Side-chain swaps in a minibinder against a Bacillaceae glutaredoxin domain-containing protein

The target was a glutaredoxin domain-containing protein from Bacillaceae, with the sequence: MSKKDVLIYISSNCQRNNRLLDQLDEWDINYEKKNVTENPEYMKELQGKGIFGTPVTFIDGEPILGMQKSKLKHALGIGKQSFGKN

The starting design was an 89-residue minibinder: MRELVEELIRAVERGASDDELTRIMFRIGDAAMDILDRPPDSITLEEARAHAELFRELEEKAKAAGREIDFFFGRLVRSEYEDLVRKLQ

All structures and effects on binding described here were computed, not measured.

The first trial made the binder swaps D37N and D83N. D37, on helix 2, had formed a salt bridge with target R16 and hydrogen-bonded to the backbone of M67, while D83, on helix 4, had paired with target K71. Under this variant, predicted interaction was disfavoured, and the starting design remained the reference, the best design so far. No reliable pose emerged. Losing both negative charges opposite basic residues may have been responsible, though neither swap was isolated.

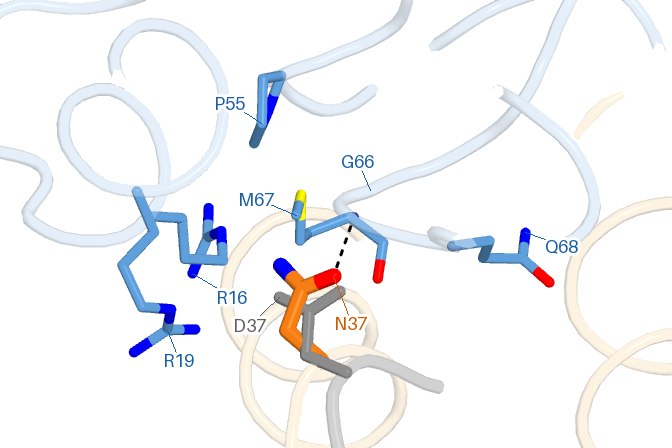
D37N near target R16, M67 and Q68, with the old side chain gray, the new one orange and target residues blue. The close-ups each come from a single predicted structure, whose polar contacts are dashed; the description keeps to bonds found in a majority of the models.

The second trial combined D30Y and D37Y, replacing aspartates that both paired with target R16. This pair appeared to impair modelled binding and was dropped. The binder again could not be placed with confidence, plausibly because bulky, neutral rings complemented the arginine poorly.

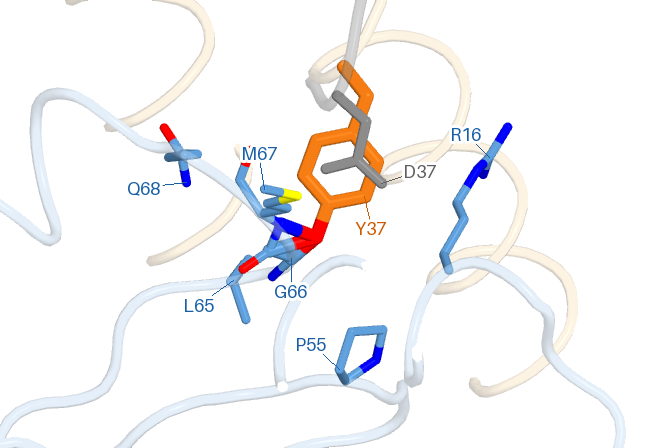
D37Y beside target R16, G66 and M67.

The third trial introduced G29M in helix 2, where the glycine had only grazed target F52. Swapping in methionine left a far stronger predicted binder, which became the reference. M29 lay against target I51, F52 and G53, suggesting that its flexible, nonpolar side chain filled a vacant space. Methionine also generally suits a helix better than glycine.

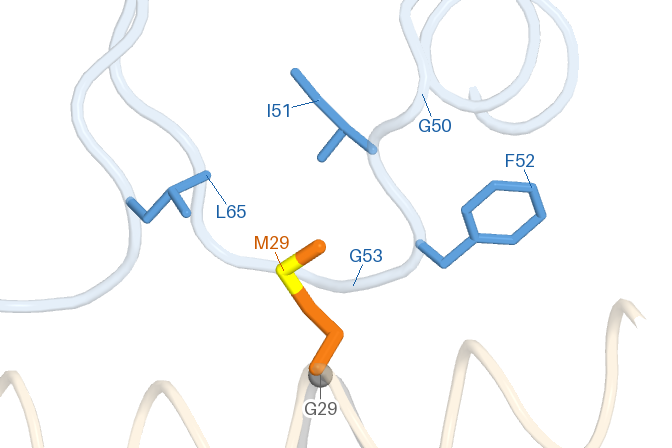
G29M beside target I51, F52 and G53.

The fourth trial paired M29Q with D30E, altering the methionine on target I51, F52 and G53 and an aspartate bridging to R16. With both swaps, binding was expected to stay about level, and the reference was retained. E30 kept the salt bridge, while Q29 touched target F52 and L65 and hydrogen-bonded to the backbone of F52 and G53. These polar bonds perhaps offset lost nonpolar packing.

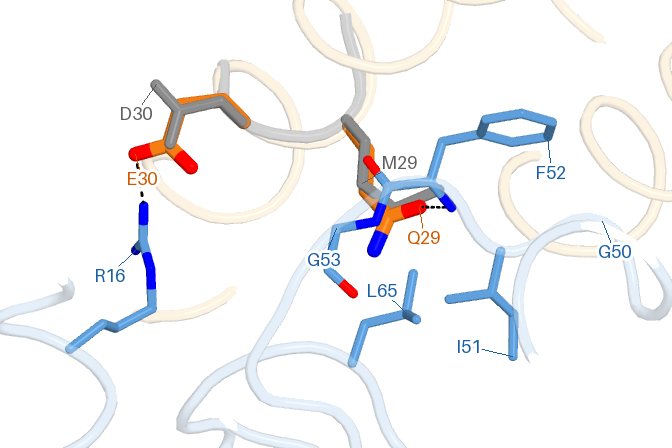
M29Q and D30E near target R16, F52, G53 and L65.

The fifth trial tested R78H, at a helix 4 position without lasting target contact. Predicted interaction was essentially unaffected, and the swap was not kept. The histidine likewise stayed clear of the target, which probably explained the indifference.

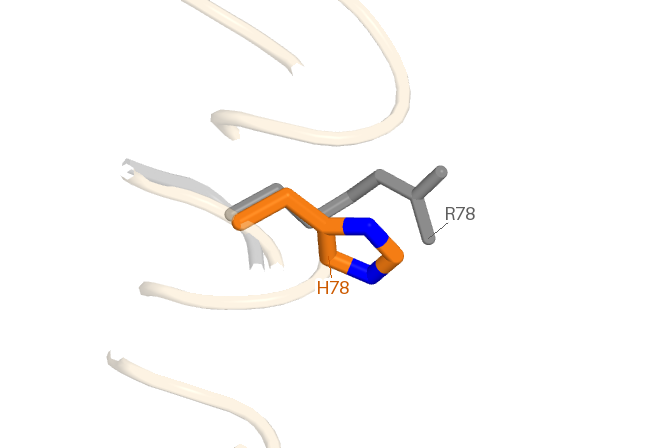
R78H, with no target residue near enough to show.

The sixth trial made F72L and Y81F in helix 4. F72 had brushed target K49 and G50, whereas Y81 had no persistent contact. The pair appeared to enhance modelled binding and gave the new reference. L72 lightly touched target G48, K49 and G50, F81 remained off the interface, and binder F73 gained contact with G50. That contact had also appeared in the fourth and fifth trials without benefit, so it did not readily explain the gain.

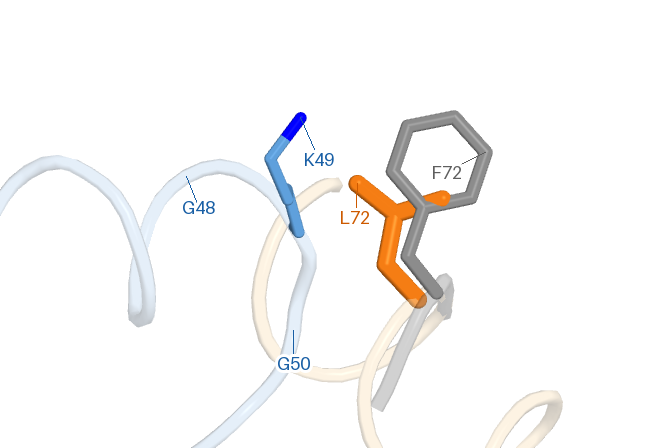
F72L beside target G48, K49 and G50.

The seventh trial combined M25I, F26S and K87E. In helix 2, M25 had rested on target F52, and F26 on M43, F52 and G53; K87 in helix 4 had skimmed target S70. Swapping in all three left a far weaker predicted binder, which was discarded. I25 and E87 preserved the earlier contacts, but S26 scarcely reached F52, and binder F73 lost G50. Removing the aromatic ring from this hydrophobic patch was the likeliest cause, although the other swaps may have contributed.

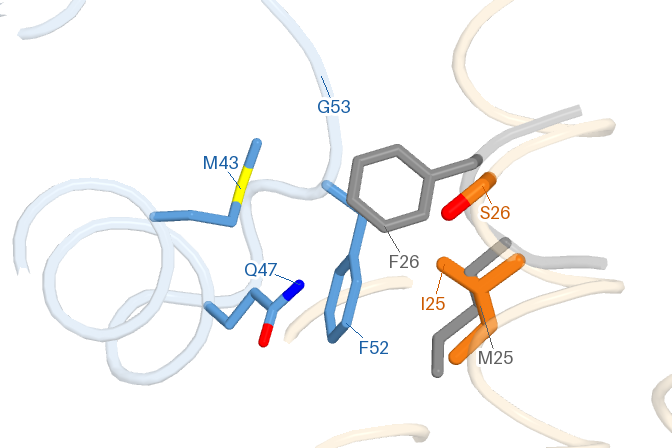
F26S and M25I near target M43, F52 and G53.

The eighth trial placed R38M and D41E in a binder loop, where neither original residue steadily touched the target. Binding was expected to remain much the same, and neither swap was adopted. The replacements were similarly uninvolved in the interface.

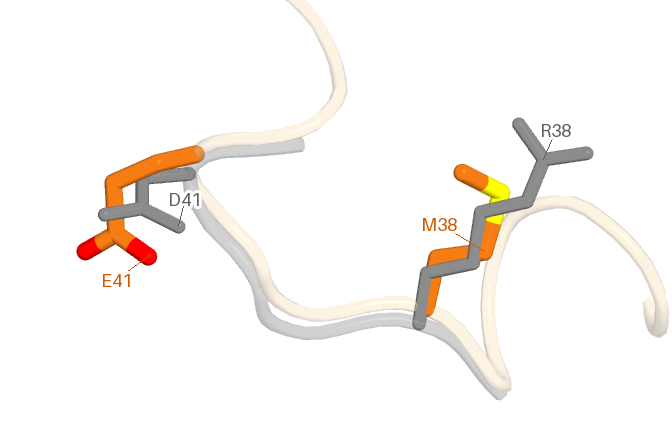
D41E and R38M, with no target residue within drawing range.

The ninth trial joined F26M with M29Y. F26 had contacted target M43, F52 and G53, and M29 had contacted I51, F52 and G53. Under this variant, predicted interaction was disfavoured, so the reference stood. M26 retained only F52. Y29 additionally reached target L65, but binder M33 lost G53 and T54. Either the missing ring at 26 or crowding by the new ring at 29 could have been the cause.

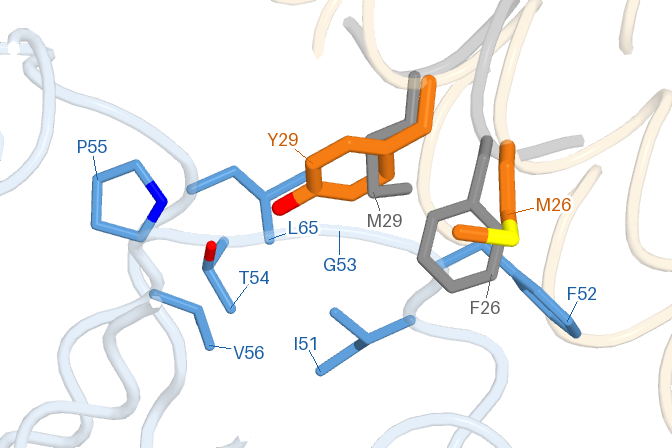
M29Y and F26M near target I51, F52, G53 and L65.

The tenth trial took R38M alone, at a loop position with no stable target contact. It appeared to leave modelled binding unaffected and was not carried forward. M38 made no steady contact either, suggesting that this charge mattered little.

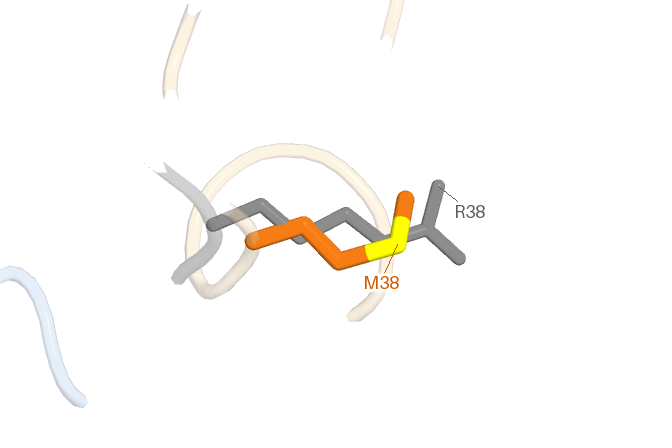
R38M, with no target residue close enough to appear.

The eleventh trial applied M29G, removing the side chain that lay on target I51, F52 and G53. Swapping in glycine left a weaker predicted binder, so M29 stayed. Only a faint contact with F52 survived, supporting the inference that this space needed filling.

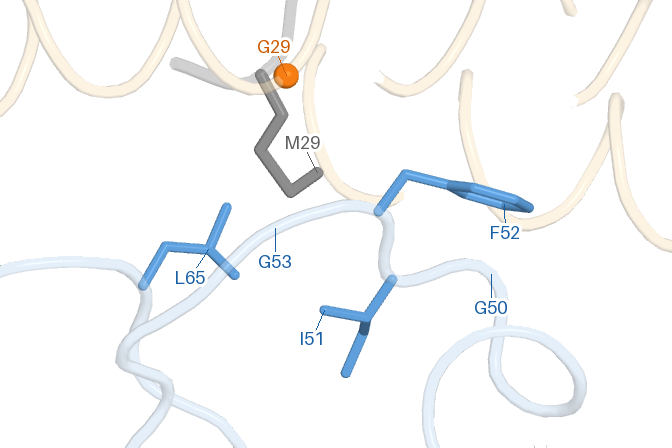
M29G opposite target I51, F52 and G53.

The twelfth trial tested E80W in helix 4. The glutamate had touched target L65, hydrogen-bonded to Q68 and formed a salt bridge with K71. Binding was expected to decrease, and the swap was rejected. W80 kept L65 and hydrogen-bonded to the backbone of target P63, but both original polar interactions vanished, and binder L76 lost L65. The site seemed to prefer an acid to a large ring.

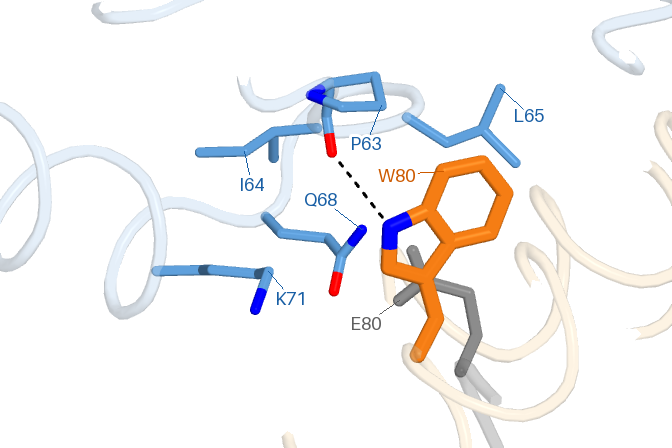
E80W near target P63, L65, Q68 and K71.

The thirteenth trial combined I24L in helix 2, I43V in a binder loop and V77L in helix 4, none of which had held a steady target contact. Predicted interaction was favoured, and this design became the reference. Only L77 reached the target, just touching L65, while binder F26 lost G53. These small changes did not clearly explain the improvement, which may have reflected packing within the binder.

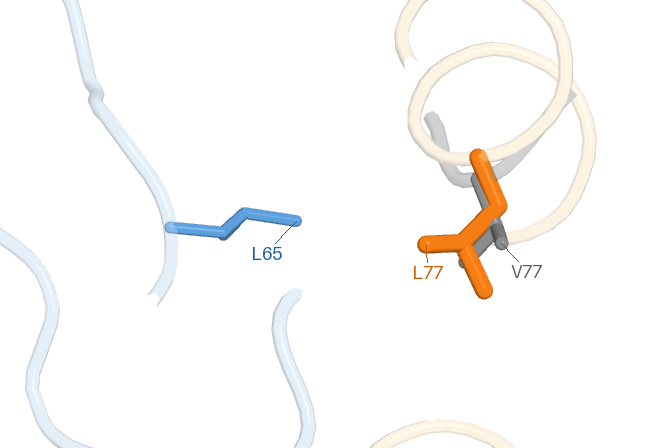
V77L beside target L65.

The fourteenth trial made L36S in helix 2, where the leucine had leaned on target Q68. The swap appeared to impair modelled binding and was set aside. S36 still touched Q68, but presumably buried less surface, and serine generally stabilises helices less well.

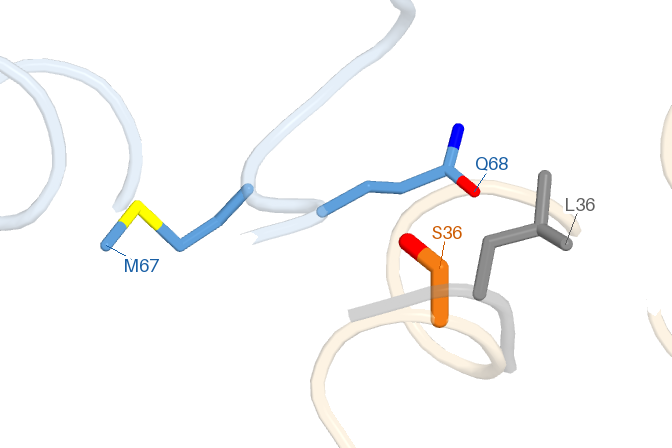
L36S near target M67 and Q68.

The fifteenth trial paired D41E in the loop with F71K in helix 4, both positions lacking sustained target contact. Swapping them in left an about equally good predicted binder, and the reference was unchanged. Neither new side chain engaged the target, consistent with that tolerance.

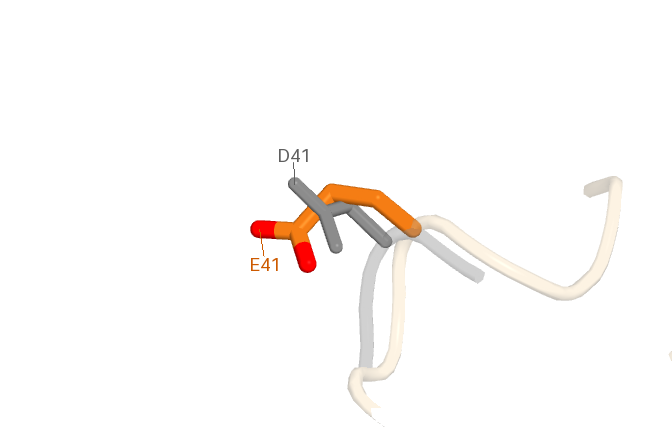
D41E, with no target residue nearby to draw.

The sixteenth trial combined D37N and E80D. D37 had engaged target R16 and M67, and E80 had engaged L65, Q68 and K71. Binding was expected to stay about level, and the swaps were not kept. N37 lost the salt bridge but preserved the M67 backbone hydrogen bond and touched G66. D80 gave up L65 while retaining both polar interactions. The charge at 37 thus seemed dispensable here, perhaps because binder D30 and D34 remained to pair with R16.

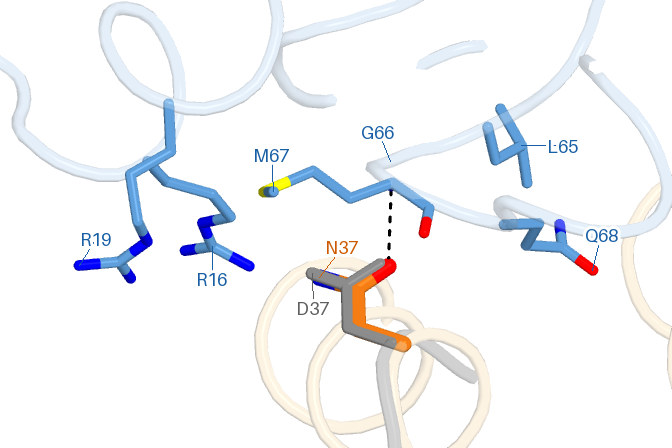
D37N beside target R16, G66 and M67.

The best design came from the thirteenth trial and carried I24L, G29M, I43V, F72L, V77L and Y81F. Its interface was confidently modelled, and its predicted binding far exceeded that of the start. Its sequence was: MRELVEELIRAVERGASDDELTRLMFRIMDAAMDILDRPPDSVTLEEARAHAELFRELEEKAKAAGREIDFLFGRLLRSEFEDLVRKLQ

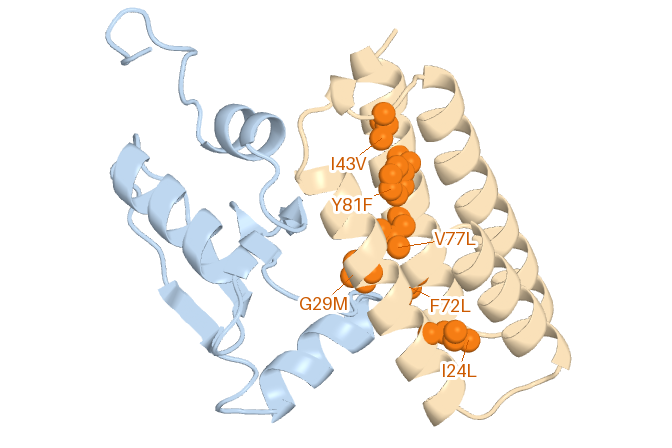
The final complex, with the target pale blue, the binder pale orange and side chains differing from the start as orange spheres.

Overall, the predictions favoured a largely nonpolar face against the target loop around I51 and F52, supplied by binder T22, M25, F26, M29, I69 and F73, with M33 and L76 extending to target L65. Position 29 needed a substantial side chain, either methionine or, alongside D30E, glutamine. Phenylalanine appeared preferable at 26, though it was never changed alone, and leucine outperformed serine at 36, against target Q68.

Around this face, the predictions favoured acids at binder positions 30, 34 and 37 for target R16, and at 80 and 83 for target K71. Conservative swaps were tolerated where they preserved the salt bridges at 30 and 80 and the backbone hydrogen bond at 37. The changes to avoid were glycine at 29, shrinking 26 or 36, tryptophan at 80, and removing two interface acids together.